# Substitutions in a minibinder against a Meloidogyne AIG2-like protein

The target was a gamma-glutamylcyclotransferase AIG2-like domain-containing protein from Meloidogyne.

Target sequence: MFLFVYGTLRRGFNNKNSEKLNFLSKWMGKAIVPNAKLYYIKGDEFDYPAMVLNYNDGRDNDGDEIKQTCSNTSVIGDVFQLLDPESTFVWLDEYEECGPESPKPTEYLRKQIKVKLIEDGNGMEINENCWISVNTYIWNWPVENENGDLIAPVVECIESGDWLLHTNNKNK

Starting minibinder: SLAYFLVTFEDGSLRLEPNPDYRSTMTREEITRLLNFLFEYYMALKDGDTKEAERLLAEARTWGPEMKRNALKLAEIITRAMQ

Folding the sequences together gives this model.
Amino acid sequence: MFLFVYGTLRRGFNNKNSEKLNFLSKWMGKAIVPNAKLYYIKGDEFDYPAMVLNYNDGRDNDGDEIKQTCSNTSVIGDVFQLLDPESTFVWLDEYEECGPESPKPTEYLRKQIKVKLIEDGNGMEINENCWISVNTYIWNWPVENENGDLIAPVVECIESGDWLLHTNNKNK
Amino acid sequence: SLAYFLVTFEDGSLRLEPNPDYRSTMTREEITRLLNFLFEYYMALKDGDTKEAERLLAEARTWGPEMKRNALKLAEIITRAMQ
Repeated sequence: MFLFVYGTLRRGFNNKNSEKLNFLSKWMGKAIVPNAKLYYIKGDEFDYPAMVLNYNDGRDNDGDEIKQTCSNTSVIGDVFQLLDPESTFVWLDEYEECGPESPKPTEYLRKQIKVKLIEDGNGMEINENCWISVNTYIWNWPVENENGDLIAPVVECIESGDWLLHTNNKNK
Repeated sequence: SLAYFLVTFEDGSLRLEPNPDYRSTMTREEITRLLNFLFEYYMALKDGDTKEAERLLAEARTWGPEMKRNALKLAEIITRAMQ
């Protein structure tokens, strides 16, 4: 059973929860989610990312290009093989505040999606079309109003689609 | 004796996985509690926090028989693997 992470649990962060994920899993490499947007969320104690799946191809019903508030169409992250999925999802769902006791509507929902592998567990580039089904946490609150303005707690679009890169740039 | 988790050490990383040969009477909640204990114990050792490591072991000694046996045995295995 596979997990895709694109935020604070990514390989390259040195927080306690990232260490815990690595304690319970095997890193399988890097992947992208095509047709997805990444947003910056302003939290009370820390900031965090939100991935939204975008099934629009940027065109209206007539095929004309429509304006988008976020131009990024892919999100990069890491894939982990969970060595004990039943135990791992208990604490992951609590960490993401979408467990059975969490107040609804939760900010995230755990969903199964397909991702394209771009790097294997040895760090070697994958050039073939290699798709796998993974579990991941999808943002579940509104992002934009009818005018395309971002709705709090969403602050900005992360155009690179890369939380690790974005947070490193902010720390400069 | 056997334990619920197998401990593997590879490339400077320590990992847990379920032992397929272990027959457990622990609930999912108890297994999750055991896992959380083992991770906190590992982190205490990694940080050199001997007070926290001893506190965790003292807590585990109050647990029921299967939980206690697993906690103490796996903590010993983790300690040896990190030396």

All structures and binding changes described here came from a computational model that assessed predicted interfaces, and none was measured.

## R28Y

R28Y, in the binder's first helix, was predicted to be deleterious. The arginine had formed salt bridges with target D84 and E86, rested against E86 and hydrogen-bonded to S87. With tyrosine, the model could not place the binder reliably. A rigid, uncharged ring was probably a poor match for this acidic patch, and the starting design remained the incumbent.

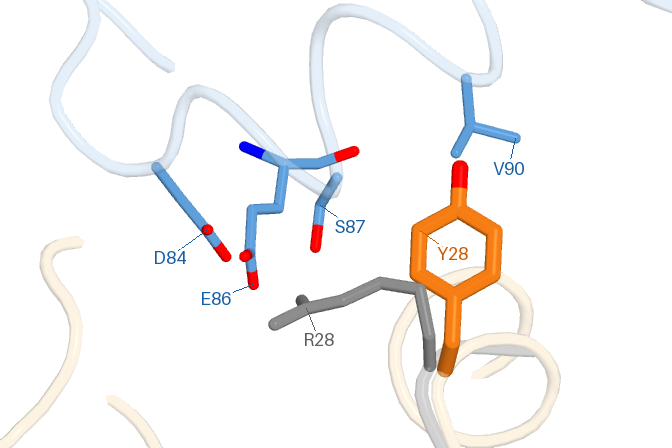
R28Y, laid onto the earlier pose, is shown with target D84, E86, S87 and V90, with the old side chain in gray, the new one in orange and target residues in blue. Dashes in these pictures mark polar contacts in a single prediction; the description keeps to bonds found in a majority of the models.

## F39D

Computed binding went down sharply with F39D. From the first helix, binder F39 had lain against K16, E19, K20 and F23, a helical stretch of the target. Although lysine and glutamate end in charges, their hydrocarbon stems can cradle an aromatic ring. Aspartate offered little nonpolar surface and would have brought a negative charge near E19, which may explain why this mutant had no dependable binding mode.

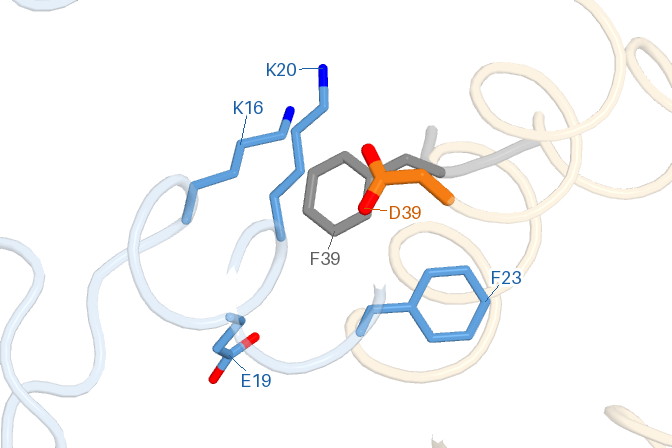
F39D is shown with target K16, E19, K20 and F23.

## I31K

The I31K mutant was less likely to bind, by the model. Binder I31, also in the first helix, had only grazed target D84 and S87. A lysine might have paired with the aspartate, but it made no lasting contact with the target. Such marginal contacts did not explain the result, though the isoleucine may have helped to support the binder's own fold.

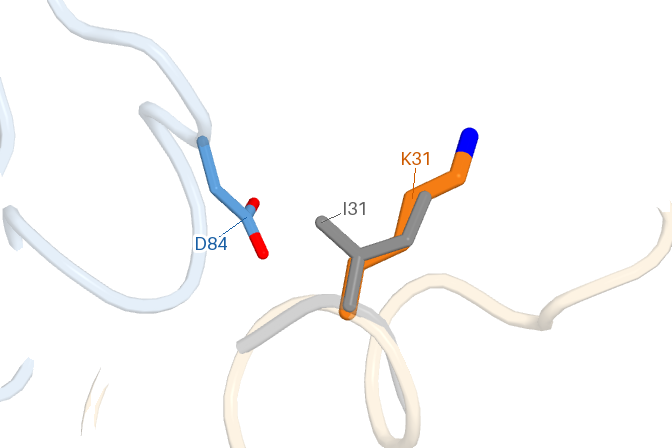
I31K is shown near target D84, with the old binder laid onto the new pose.

## R28Q

R28Q brought a predicted gain and became the incumbent. Glutamine gave up the arginine's salt bridges and its hydrogen bond to target S87, but it hydrogen-bonded to D84 and still leaned on E86.

The interface also shifted elsewhere. Binder F5 and L16 came against target L83, and binder L35 against D84. Binder R15 lost its contact with L83 and its hydrogen bond to the S25 backbone, while the backbone hydrogen bond between binder L16 and target F23 dropped out. The acidic patch evidently did not require a positive partner, and a shorter polar side chain may have let the surrounding surfaces settle together more closely.

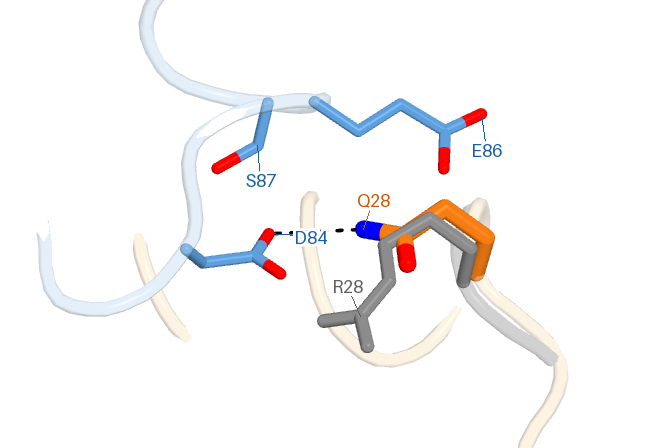
R28Q is shown with target D84, E86 and S87, with the old binder laid onto the new pose.

## F39Y

A large predicted loss followed F39Y, made on the new incumbent. Tyrosine preserved the ring that had sat among target K16, E19, K20 and F23 and added only a hydroxyl, yet the model found no convincing arrangement for the complex. The site may have lacked either room for that group or a hydrogen-bonding partner for it.

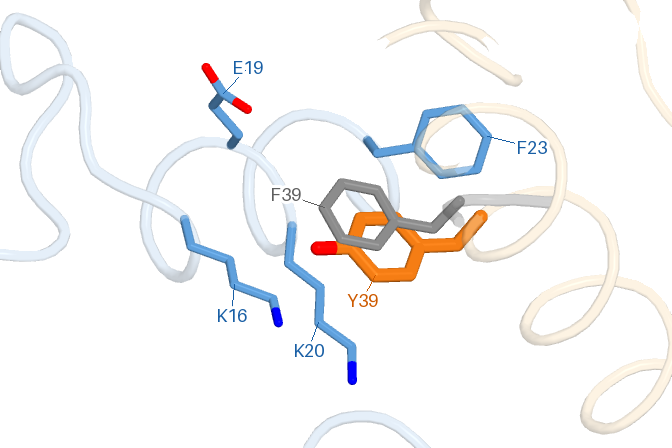
F39Y is shown with target K16, E19, K20 and F23.

## F39Q

F39Q was predicted to be strongly deleterious. The phenylalanine's packing against target F23 and the nearby charged residues gave way to an uncertain pose. Because glutamine is neutral, charge repulsion could not account for this result. The loss of a broad nonpolar face was the likelier cause, and it would fit the aspartate mutant as well.

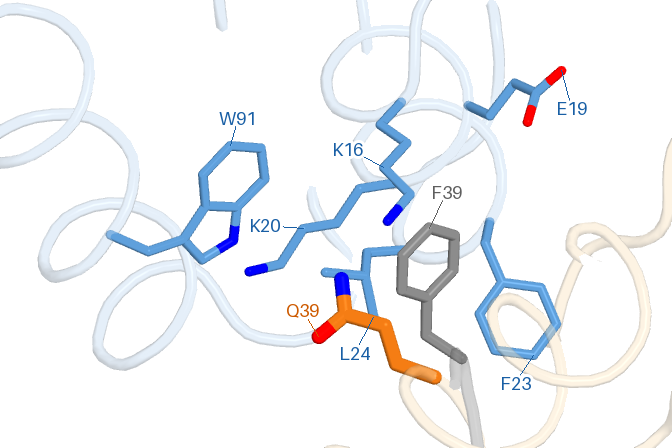
F39Q is shown with target K16, E19, K20, F23, L24 and W91.

## E40L

With E40L, computed binding fell steeply. Binder E40, next to F39 in the first helix, had formed a salt bridge with target K16. Leucine could not supply that pairing, and the mutant could not be docked with any certainty. The glutamate may have held the charged tip of K16 while F39 lay along its stem.

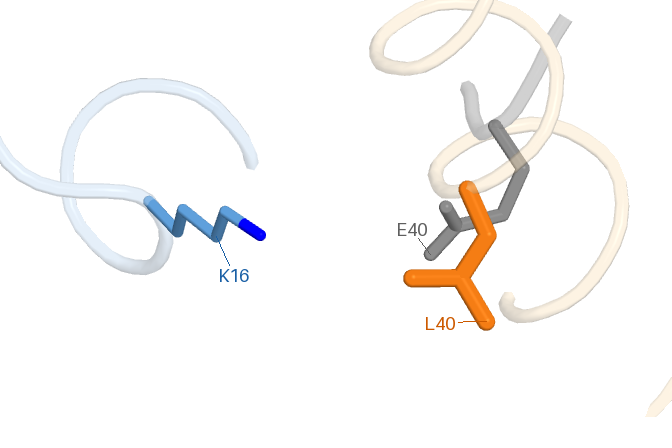
E40L is shown with target K16.

## N36Q

The model judged N36Q far less likely to bind. Binder N36, one helical turn before F39, had hydrogen-bonded to target K20. Glutamine carries the same amide on a chain one methylene longer, but it yielded no trustworthy pose. This suggested that the reach of the amide mattered as much as its chemistry.

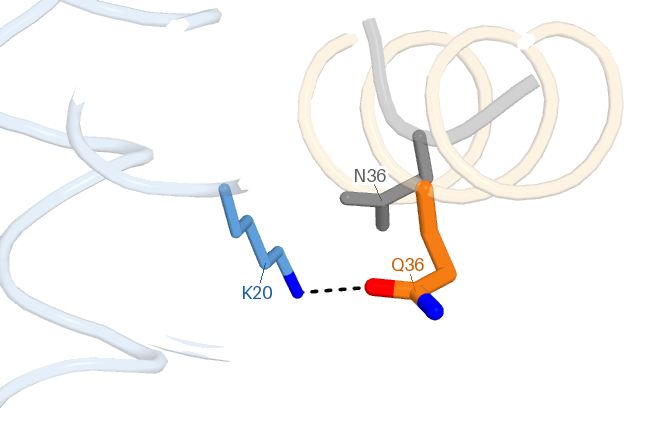
N36Q is shown with target K20.

## P18V

P18V was predicted to be neutral and was not carried forward. Binder P18, in the second strand, had rested on L83 in a target loop, whereas valine only brushed that leucine. Neither the proline ring nor its snug contact appeared essential.

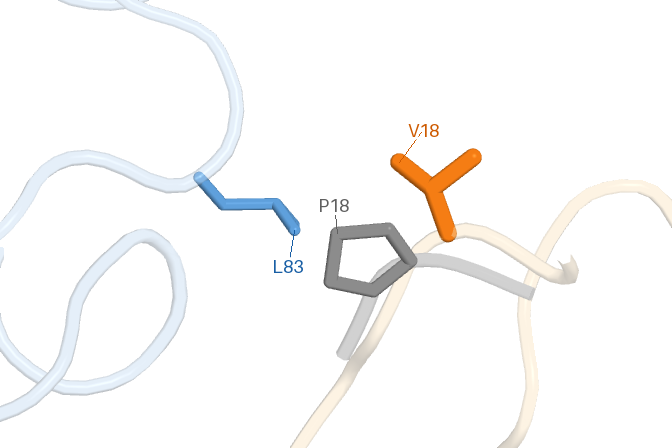
P18V is shown with target L83.

## F39R

F39R produced a large predicted loss. Arginine is long enough to cover some of the surface that phenylalanine had occupied, and could in principle have paired with target E19. It would also have put a positive charge between K16 and K20 and removed the aromatic partner of F23. The binder's placement again became unreliable, consistent with a site that preferred a wholly nonpolar ring.

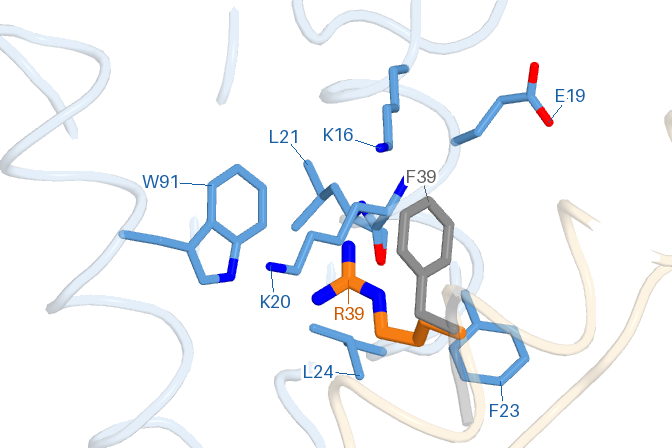
F39R, laid onto the earlier pose, is shown with target K16, E19, K20, L21, F23, L24 and W91.

## D21N

Computed binding went up with D21N, which joined R28Q in the incumbent. Position 21 lay in a binder loop, and neither aspartate nor asparagine made a persistent contact with the target. The contacts therefore offered no explanation. Removing a negative charge might have altered the loop's conformation or eased long-range repulsion from the target's acidic residues.

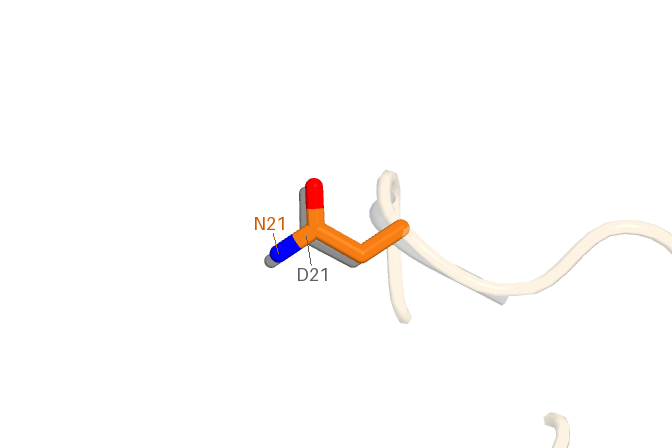
D21N is shown with no target residue close enough to be drawn.

## P18A

P18A was predicted to be beneficial, and the incumbent became P18A/D21N/R28Q. Like valine before it, alanine made only glancing contact with target L83, where proline had packed. Added contact at this position was thus not the source of the gain. A small side chain may have left the strand freer to settle, although the valine mutant had lacked D21N and so was not an exact comparison.

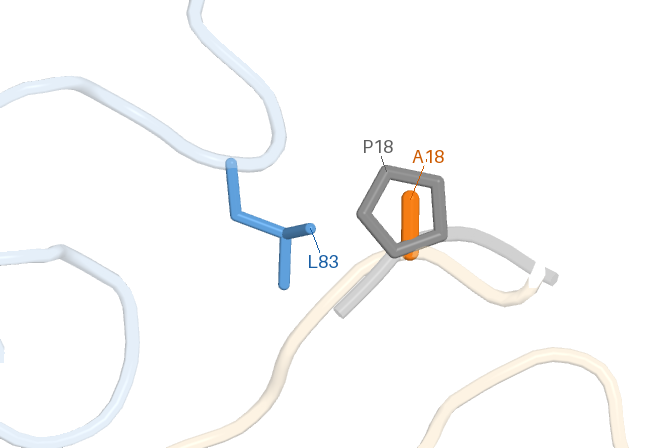
P18A is shown with target L83.

## Q28Y

The Q28Y mutant was much less likely to bind, by the model. It removed the glutamine that had hydrogen-bonded to target D84 and lain against E86, and no well-defined complex emerged. Tyrosine had now fared poorly in place of both arginine and glutamine. The position seemed to suit a flexible polar side chain better than a bulky ring.

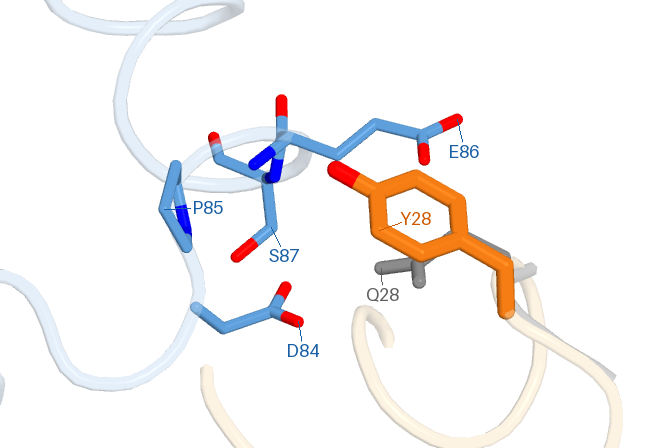
Q28Y, laid onto the earlier pose, is shown with target D84, P85, E86 and S87.

## L16E

L16E gave a predicted loss. In the incumbent, binder L16 in the second strand lay against both F23 and L83 of the target and had regained its backbone hydrogen bond with F23. Glutamate kept no stable contact, and the binder moved to a different pose in which its I78 met F23. A carboxylate was probably too costly to bury between these hydrophobic side chains.

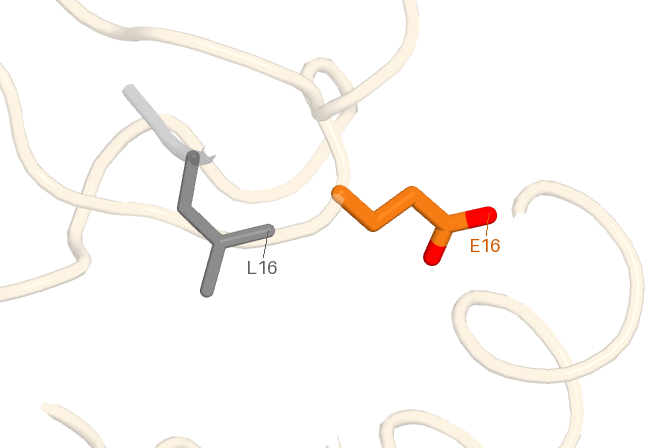
L16E is shown with the old binder laid onto the new pose and no target residue close enough to be drawn.

## R15H

Computed binding was essentially unchanged by R15H, so the incumbent kept its arginine. That residue, in the binder's second strand, had lain against target F23 and K26, close to the lysine's like charge. Histidine instead rested on target N22 and hydrogen-bonded to its backbone. The new contacts and the relief of repulsion may simply have offset the packing that was lost.

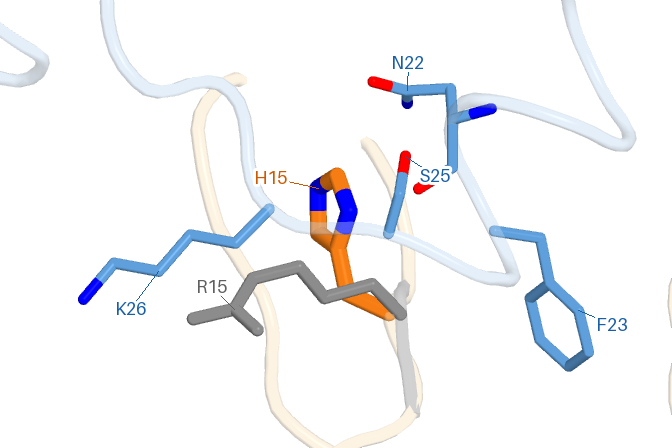
R15H is shown with target N22, F23, S25 and K26.

## F39Y on a later incumbent

Made again, now on P18A/D21N/R28Q, F39Y was predicted to be strongly deleterious. This time a pose could be examined. Tyrosine stayed against target K20 and F23 but no longer lay on K16 and E19.

The disturbance extended well beyond the ring. Binder L16 lost its backbone hydrogen bond with target F23 and its contact with L83, and binder Q28 came away from E86. A new hydrogen bond from binder T32 to target D84 did not compensate. The hydroxyl appeared to have unseated the ring, with consequences across the interface.

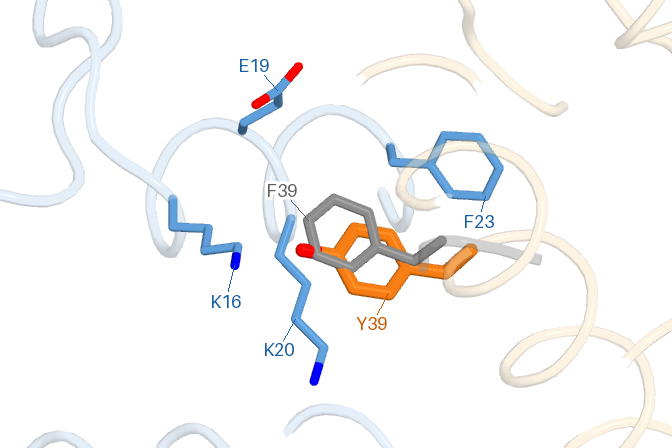
F39Y is shown with target K16, E19, K20 and F23.

## L14V

The model found L14V to be neutral, and it was not retained. In the binder's second strand, valine packed against target F23 just as leucine had. Elsewhere, binder Y4 took over from F5 in contacting target L83. A smaller aliphatic side chain was apparently enough at this position.

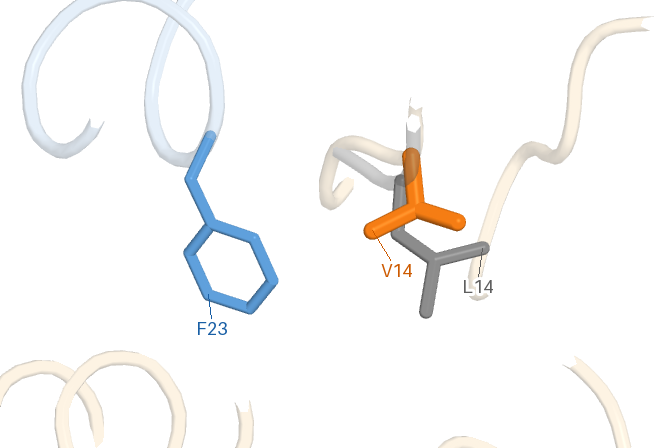
L14V is shown with target F23.

## L16I

Computed binding went down with L16I. Isoleucine preserved the hydrophobic contacts with target F23 and L83, but the backbone hydrogen bond to F23 disappeared. Branching next to the main chain may have held the strand slightly out of position. Both substitutions at L16 had lost this bond, although R28Q had shown that its loss could be outweighed by other changes.

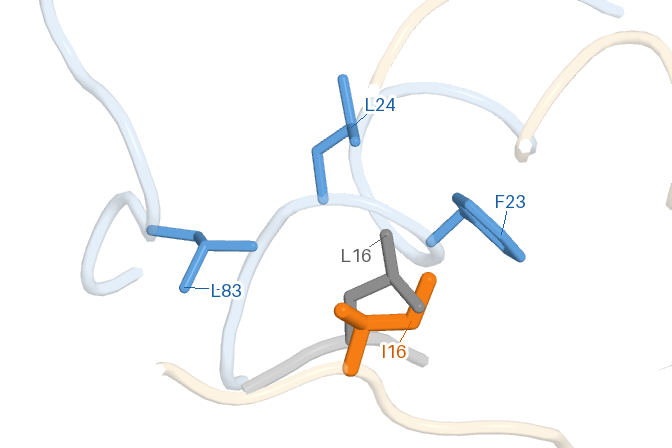
L16I is shown with target F23, L24 and L83.

## The resulting design

The best design was P18A/D21N/R28Q. It was much more likely to bind than the starting design, by the model, and its interface was predicted with confidence.

Final minibinder: SLAYFLVTFEDGSLRLEANPNYRSTMTQEEITRLLNFLFEYYMALKDGDTKEAERLLAEARTWGPEMKRNALKLAEIITRAMQ

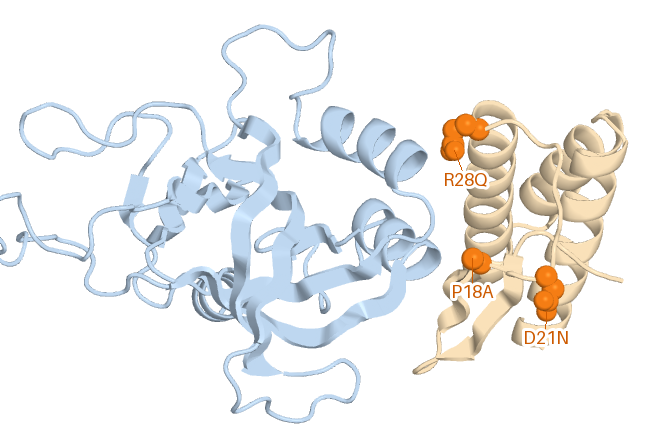
The final complex is shown with the target in pale blue, the binder in pale orange and the side chains that differ from the start as orange spheres.

## What the predictions favored against this target

The predictions favored a hydrophobic surface built around target F23, which met binder L14, L16, L38, F39 and Y42. Position 39 called for phenylalanine, since aspartate, glutamine, arginine and even tyrosine brought large predicted losses. Position 16 was best served by leucine, which bridged target F23 and L83 while allowing a backbone hydrogen bond. Position 14 accepted either leucine or valine.

Around that center, the model preferred well-matched polar partners: glutamate at binder position 40 for target K16, and asparagine at 36 for target K20. Binder K46 and D11 also paired with target E19 and R11, respectively, but were never varied. Facing target D84 and E86, neutral glutamine at position 28 was favored over arginine. Alanine at 18 and asparagine at 21 gave predicted gains that direct contacts did not explain, and position 15 tolerated arginine or histidine.

The changes to avoid, by these predictions, were polar or charged groups at 39, glutamate or isoleucine at 16, tyrosine at 28, lysine at 31, a longer amide at 36 and loss of the carboxylate at 40.